# Mutations in an antibody Fv modelled against a bacterial LicD family protein

The target is a bacterial LicD family protein.

Target sequence: MIPELIEIARSPWPILPAGIHRADFAAVERRFASNKKRRELFGGLIEASRILNRAGCQHLFLDGSFVTKKPIPNDYDVCWDPHGVDRQLMDPVFFDFRNNRAAQKERFGGEFFPSTSQASPFGPSFLEFFQIEKSSGKQKGIIKVQLDADSLLS

Starting Fv, numbered sequentially along each chain: VH: QVQLVQSGAEVKKPGSSVKVSCKASGYTFTSYGISWVRQAPGQGLEYLGYIDPKSDYKNYNDKFKGRVTITADKSTSTAYMELSSLRSEDTAVYYCARTLDYGGLLSIDVWGQGTMVTVSS VL: DVVMTQSPLSLPVTLGQPASISCRSSQSSVDADGKPNLYWFQQRPGQSPRRLIYKVSNRDSGVPDRFSGSGSGTDFTLKISRVEAEDVGVYYCMQSDIFSITFGQGTKLEIK

Modelled complex:
Amino acid sequence: MIPELIEIARSPWPILPAGIHRADFAAVERRFASNKKRRELFGGLIEASRILNRAGCQHLFLDGSFVTKKPIPNDYDVCWDPHGVDRQLMDPVFFDFRNNRAAQKERFGGEFFPSTSQASPFGPSFLEFFQIEKSSGKQKGIIKVQLDADSLLS
Amino acid sequence: QVQLVQSGAEVKKPGSSVKVSCKASGYTFTSYGISWVRQAPGQGLEYLGYIDPKSDYKNYNDKFKGRVTITADKSTSTAYMELSSLRSEDTAVYYCARTLDYGGLLSIDVWGQGTMVTVSS
Amino acid sequence: DVVMTQSPLSLPVTLGQPASISCRSSQSSVDADGKPNLYWFQQRPGQSPRRLIYKVSNRDSGVPDRFSGSGSGTDFTLKISRVEAEDVGVYYCMQSDIFSITFGQGTKLEIK
Repeated sequence: MIPELIEIARSPWPILPAGIHRADFAAVERRFASNKKRRELFGGLIEASRILNRAGCQHLFLDGSFVTKKPIPNDYDVCWDPHGVDRQLMDPVFFDFRNNRAAQKERFGGEFFPSTSQASPFGPSFLEFFQIEKSSGKQKGIIKVQLDADSLLS
Repeated sequence: QVQLVQSGAEVKKPGSSVKVSCKASGYTFTSYGISWVRQAPGQGLEYLGYIDPKSDYKNYNDKFKGRVTITADKSTSTAYMELSSLRSEDTAVYYCARTLDYGGLLSIDVWGQGTMVTVSS
Repeated sequence: DVVMTQSPLSLPVTLGQPASISCRSSQSSVDADGKPNLYWFQQRPGQSPRRLIYKVSNRDSGVPDRFSGSGSGTDFTLKISRVEAEDVGVYYCMQSDIFSITFGQGTKLEIK
């Protein structure tokens, strides 16, 4: 499910190979929640994912330094799928982009973006944007998690 | 050169439905969304909803949830708004508007010419 | 639910004099770059709305430089430095929340 991480030029850490890799949160935990900081980030990710799922979000895409070999990642990035989401049930924090999403980071340890929206006025969607490795411009991988049946979201 | 050309005026009876079309030209249809906004005579602007033709994501103003349906046909570069269970209070000019979705925040840049919908018995 | 409040709702102005329209939002809204997501539209009698100002202060193409926008946070202003006869119409501010749009009530500008 989650492939071995690969080395690419100009990236200081191995990253996911190109593609959308399906996994459940149990697999994400086993692969990436290996130290105290990573377990704290994973806890926040789980809490955010429960809230998103209760609002009708059916899946999300996980990215950022959390899904790399970086020993102590600062955060994670999530593209949440807006299809099926009831806006009235959403926690307002997922819409709070002020101060580089400071409220999101404070509450969950990560940043959250609607997958379908443009990442810049002339650029790709957030889902497309987070599959581009910044230093090289090459494709990189992202993890898709289905929320409805995930064993850790009960 | 960007244009949104809407279907013609309609006169409808209470309880019926109306479907307004909005034909886009002069840009890549799937690069922008379409919002629908109405204006009752002598009144302000009221947002109805939004569609992203690329992803088919839709959002509706809760006031009109259940009565409004917004669709898009990529092959004809045309968006549609259908309002059902019409009442006299729905008499208004209905506009489509080209909309950029940046980070989930919507901005309107180009408006259609408007479609007058009159609901009377 | 964002509420946009314009003042005044009716604005009679003498030709050649300045005009100022205030817009207040109940909540701050900023885009992914941290810029306020605030827009101004003009609707001349019998016409569709036309965008004048995007992102608080940027004039749209073809908009005369006598129009200017300013403000931050929740308080914004549209100014016309010297009102001309063609400026008659209704002015709306607009702000977006995530996947939602809210307009102010409109300000009707008339020549005295």

All structures and outcomes described here are computed predictions, not measurements.

## The heavy-chain CDR-H2 and CDR-H3 loops

Round 1 tests heavy-chain Y57->M in CDR-H2. For this variant, predicted binding deteriorates. The tyrosine rests against target P82 and H83, whereas the methionine reaches only P82, and nearby heavy-chain S55 loses its backbone hydrogen bond to target H83. The looser hold on this histidine may explain the decline. The starting design remains the current lead.

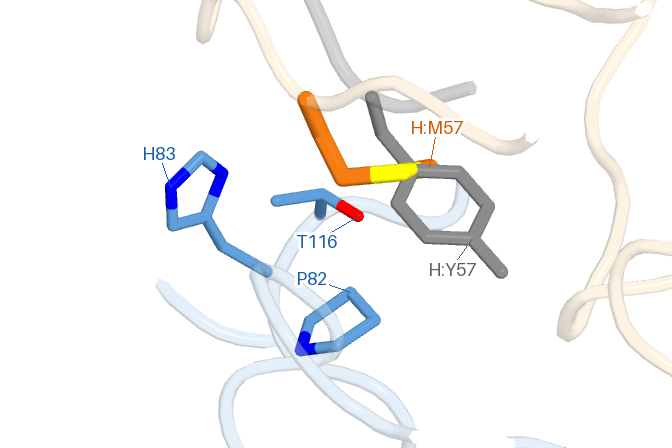
Heavy-chain Y57->M is shown beside target P82, H83 and T116, with the old side chain in gray, the new one in orange and target residues in blue. Throughout, dashed lines are the polar contacts of just the one model drawn; the discussion ignores those that don't recur across predictions.

Round 2 tests heavy-chain P53->I, which is expected to leave the Fv binding about as tightly as before. Neither proline nor isoleucine makes a lasting contact with the target, and CDR-H2 appears to tolerate losing the rigid proline ring. The mutation is not adopted in this round.

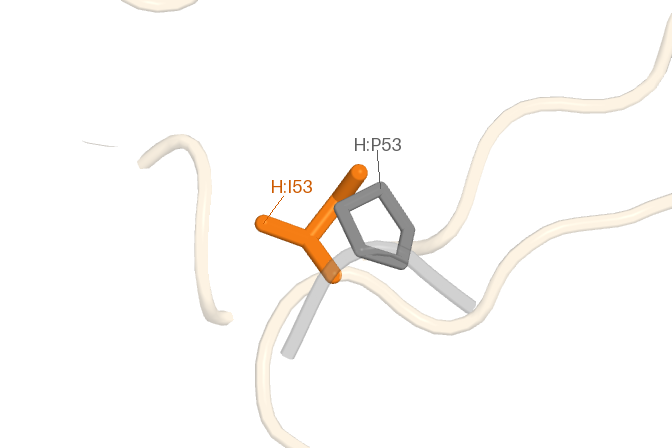
Heavy-chain P53->I is shown with no target residue near enough to draw.

Round 3 combines heavy-chain Y57->K, D101->M and G104->D. The predicted consequence is greatly weakened binding. In the current lead, Y57 lies against target P82 and H83, D101 hydrogen-bonds to target S117 and the Q118 backbone, and the G104 backbone bonds to target S117. The variant cannot be placed reliably on the target, so its contacts are unknown and no single mutation can be blamed. The set is dropped.

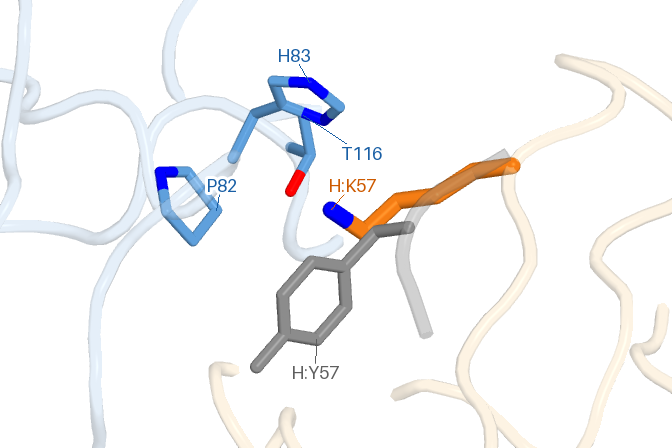
Heavy-chain Y57->K is shown with target P82, H83 and T116.

Round 4 tests heavy-chain L105->G in CDR-H3. Relative to the current lead, it is predicted to benefit binding. Neither residue steadily touches the target, but contacts shift elsewhere. Heavy-chain Y102 gains contact with target Q118, light-chain V30 meets target F97, and the light-chain A32 backbone bonds to target R101. In exchange, heavy-chain S55 and L100 part from target T116 and P121, respectively, and light-chain I98 loses its backbone bond to target R87. Glycine may let the loop relax and the Fv settle differently. This variant becomes the current lead.

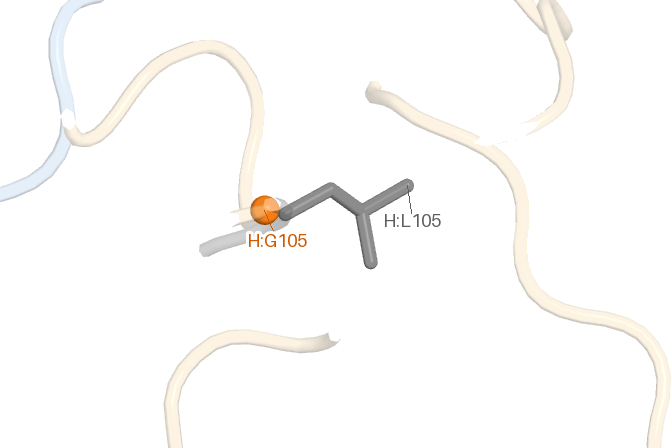
Heavy-chain L105->G is shown with no target residue in range.

## The target surface around W80, P82 and F95

Round 5 tests light-chain F99->R in CDR-L3. Carrying it, the Fv is modelled to bind far worse than the current lead. In the lead, the phenylalanine nestles among target W80, V85, R87, M90 and F95. Arginine keeps only F95, and the salt bridge between heavy-chain K54 and target E128 also disappears. A positive charge probably suits this patch poorly, since it is largely hydrophobic and already includes an arginine. The phenylalanine is retained.

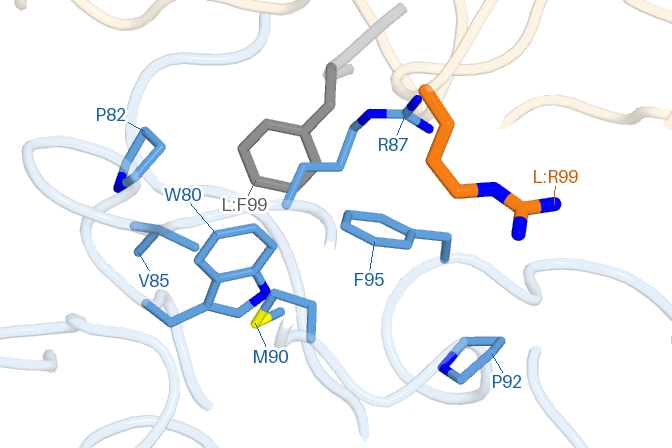
Light-chain F99->R is shown among target W80, V85, R87, M90 and F95.

Round 6 tests heavy-chain Y57->M again, now alongside heavy-chain G105. For this variant, predicted binding improves. The tyrosine contacts target P82 and H83 and makes a backbone hydrogen bond to H83. Methionine gives up that bond but, unlike in round 1, stays against both residues. Light-chain F99 meanwhile trades target M90 for P82. The flexible, nonpolar methionine seems to suit this site when the surrounding loops let it reach H83, which would explain why one mutation has opposite effects in two backgrounds. It is carried forward.

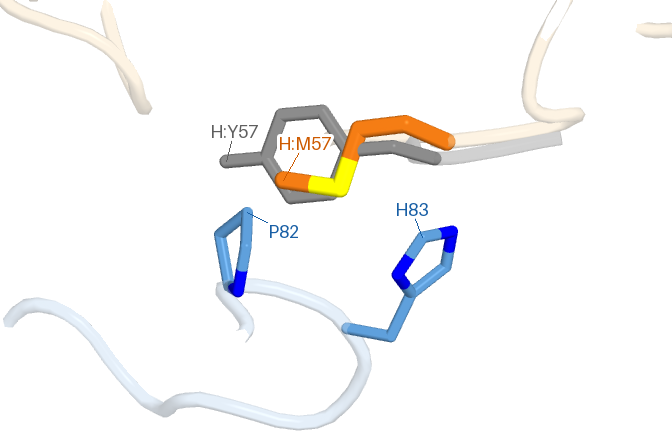
Heavy-chain Y57->M is shown with target P82 and H83.

Round 7 tests heavy-chain G104->Y, which is expected to make the Fv bind much less tightly. Glycine only grazes target F97, P114 and S117. Tyrosine presses against target W80, F94, F95, F97 and P114, and hydrogen-bonds to W80 and the backbones of F94 and F112. Light-chain I98 gains target W80, while heavy-chain Y102 loses target Q118. These richer contacts do not explain the outcome, though the ring may crowd the interface or strain a turn that needs glycine. The current lead stands.

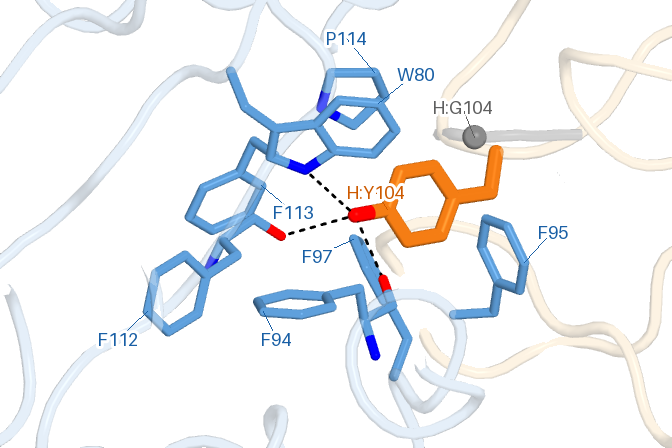
Heavy-chain G104->Y is shown among target W80, F94, F95, F97, F112 and P114.

Round 8 combines light-chain D31->F, I98->V and F99->N. The computed consequence is severely weakened binding. In the current lead, D31 skims target F97, I98 rests on target P82 and P114, and F99 contacts target W80, P82, V85, R87 and F95. No dependable bound arrangement emerges for the variant. Replacing the F99 ring with a polar group is a plausible cause, in line with round 5, but the mutations are not separated. None is kept.

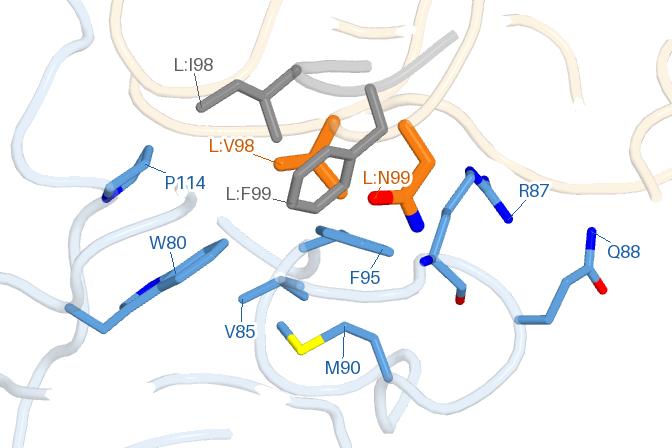
Light-chain F99->N and I98->V are overlaid on the earlier design's pose, near target W80, V85, R87, F95 and P114.

## CDR-H3 along target S117 to P121, and the adjoining light-chain loops

Round 9 combines heavy-chain P53->I, D101->N and S107->A. Relative to the current lead, the set is predicted to benefit binding. Positions 53 and 107 have no persistent target contact before or after. N101 preserves the aspartate's packing and hydrogen bond with target S117 and its backbone pairing with target Q118, so these contacts do not appear to need a charge.

The backbones of heavy-chain S31 and G103 gain bonds to target Q118 and S117, respectively. Light-chain I98 exchanges target P82 for F95, and heavy-chain Y102 loses target Q118. Better backbone alignment may underlie the gain, which cannot be assigned to any one mutation. All three enter the current lead.

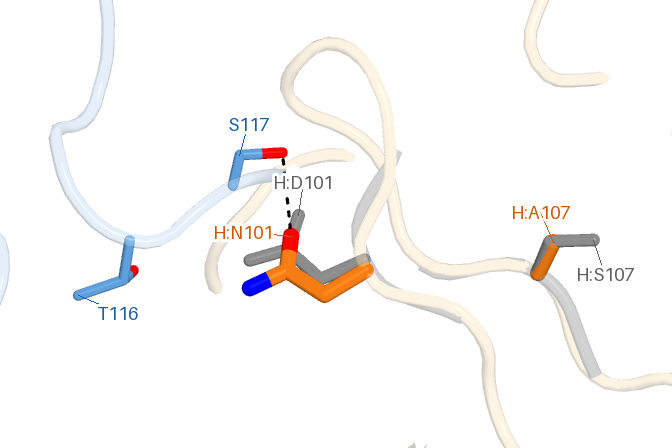
Heavy-chain D101->N and S107->A are shown with target T116 and S117.

Round 10 tests heavy-chain Y102->L. Carrying it, the Fv is predicted to bind worse than the current lead. Tyrosine lies along target A119, S120 and P121, while leucine covers Q118, S120 and P121. Heavy-chain S31 also loses its backbone bond to target Q118. A flat ring probably fits this run of small residues better than a branched side chain does. The tyrosine stays.

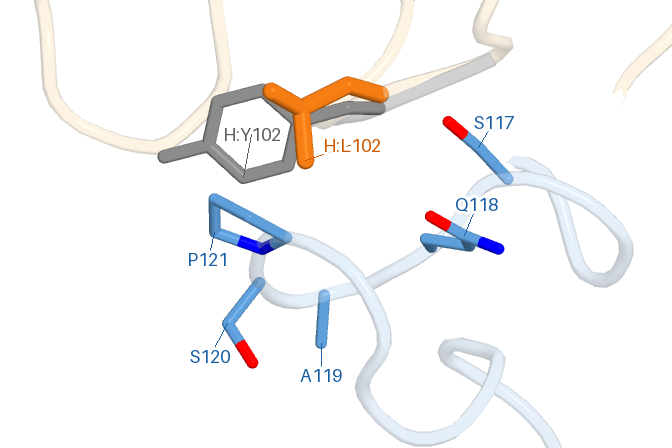
Heavy-chain Y102->L is shown along target S117 to P121.

Round 11 combines heavy-chain S31->G and G103->Y with light-chain I98->S. For this variant, predicted binding deteriorates sharply. Heavy-chain position 31 loses its backbone bond to target Q118 and now only brushes it. Heavy-chain Y103 keeps the glycine's backbone bonds to target S117 and Q118, adds one to the A119 backbone, and leans on A119 and F126.

At light-chain position 98, firm contact with target F95 and P114 fades to marginal contact with these and W80. Light-chain A32 also loses target F126. Lost nonpolar packing may outweigh what the tyrosine adds, although the causes are not isolated. The set is discarded.

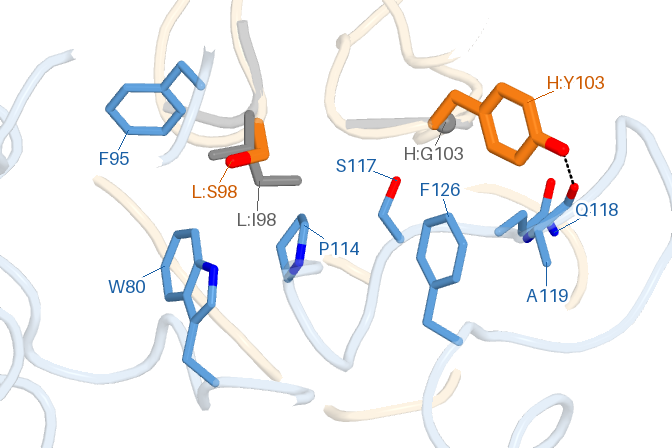
Heavy-chain G103->Y and light-chain I98->S are shown with target F95, P114, S117, Q118, A119 and F126.

Round 12 tests light-chain I98->M. Relative to the current lead, it is predicted to be detrimental to binding. Isoleucine contacts target F95 and P114, whereas methionine contacts P82 and P114. Heavy-chain Y32 also separates from target F122. Hydrophobic character alone seems insufficient, and the branched isoleucine may fit better against target F95 in this background. The current lead is unchanged.

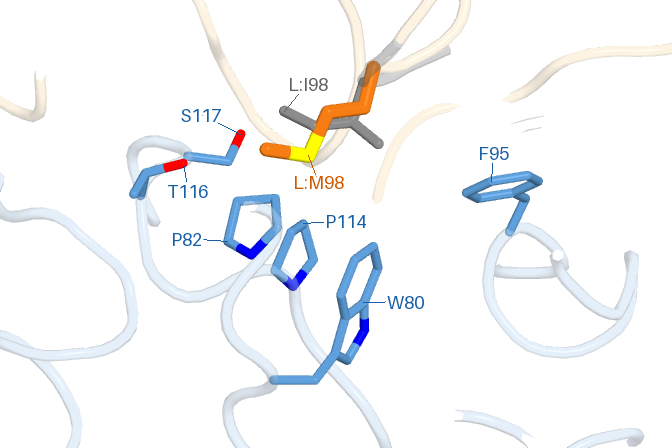
Light-chain I98->M is shown with target W80, P82, F95 and P114.

Round 13 combines heavy-chain G103->N with light-chain D31->N and A32->S. Together they are expected to make the Fv bind much less tightly. Heavy-chain position 103 retains its backbone bonds to target S117 and Q118, and light-chain position 31 still just grazes target F97. Light-chain A32 sits against target F97 and F126 with a backbone bond to R101, but serine keeps only faint contact with F97 and R101.

Light-chain V30 also loses target F97, and light-chain I98 shifts from target F95 to P82. This suggests a weaker hold by CDR-L1 on the target's aromatic rings, though any of the mutations could contribute. None is adopted.

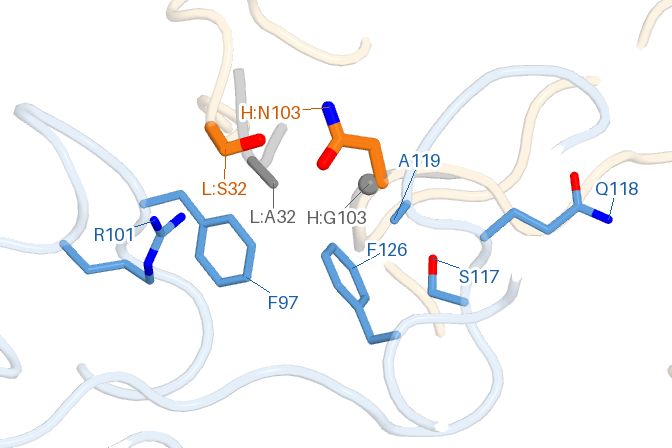
Heavy-chain G103->N and light-chain A32->S are shown with target F97, R101, S117, Q118 and F126.

Round 14 combines heavy-chain Y102->N with light-chain D97->W and I98->Q. The modelled consequence is greatly weakened binding. Heavy-chain N102 abandons the tyrosine's contacts with target A119 to P121 and scarcely reaches S117 and Q118. Light-chain W97 replaces a salt bridge to target R87 with packing against P92 and F95 and a bond to the F95 backbone. Light-chain Q98 keeps target F95 but swaps P114 for R87.

Elsewhere, light-chain D1 forms a salt bridge with target R87, and light-chain F99 reaches target P114. Backbone bonds are lost from heavy-chain S31 and G103 to target Q118, and from light-chain A32 to target R101. The new contacts apparently fail to offset these combined losses, and the set is dropped.

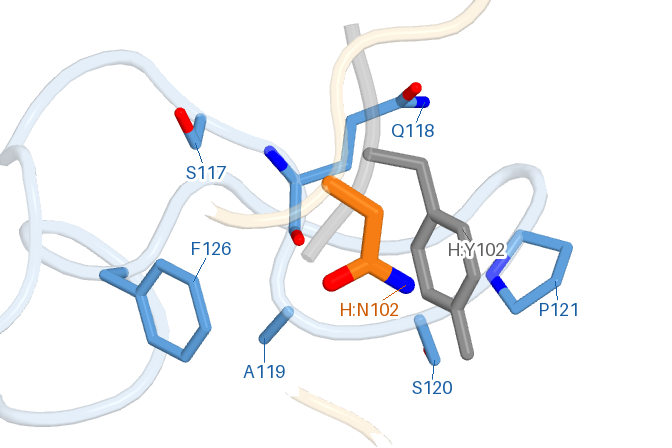
Heavy-chain Y102->N is shown with target S117 to P121 and F126.

## The whole interface

The best design is the round 9 variant, carrying heavy-chain P53->I, Y57->M, D101->N, L105->G and S107->A with the original light chain. It is predicted to bind far better than the starting design, and its interface is modelled with confidence.

Final sequence: VH: QVQLVQSGAEVKKPGSSVKVSCKASGYTFTSYGISWVRQAPGQGLEYLGYIDIKSDMKNYNDKFKGRVTITADKSTSTAYMELSSLRSEDTAVYYCARTLNYGGGLAIDVWGQGTMVTVSS VL: DVVMTQSPLSLPVTLGQPASISCRSSQSSVDADGKPNLYWFQQRPGQSPRRLIYKVSNRDSGVPDRFSGSGSGTDFTLKISRVEAEDVGVYYCMQSDIFSITFGQGTKLEIK

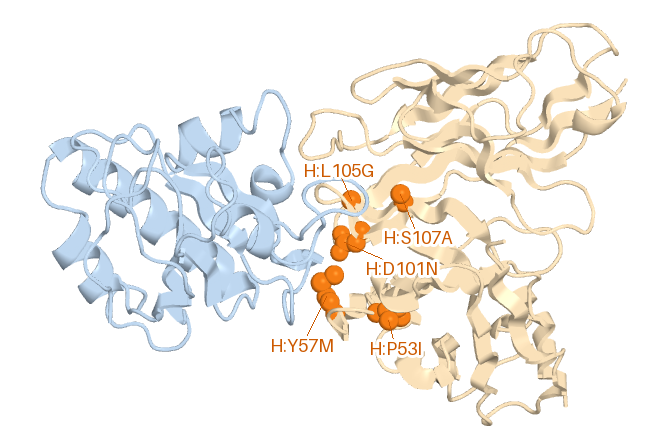
The final complex is shown with the target in pale blue, the Fv in pale orange and side chains that differ from the start as orange spheres.

The predictions favor a CDR-H3 that hydrogen-bonds closely to target S117 and Q118, largely through its backbone. In the heavy chain, this goes with a small polar side chain at 101, an aromatic ring at 102 over target A119 to P121, and glycines at 103 to 105, although position 103 is never varied alone. In CDR-H2, heavy-chain K54 pairs with target E128, and methionine at heavy-chain 57 is favored when it reaches both target P82 and H83.

In the light chain, the predictions favor well-fitted nonpolar side chains: aromatic F99 against target W80, V85 and F95, branched I98 against target F95 and P114, and small A32 against target F97 and F126. Acidic light-chain D97 complements target R87. Light-chain A32 and D97 are changed only in combinations, so those preferences are less certain.

The predictions argue against charged or polar replacements at these nonpolar sites, and against bulk at heavy-chain 104 even when it adds contacts. They also favor examining loop positions that do not touch the target, and retesting a rejected mutation once its surroundings have changed.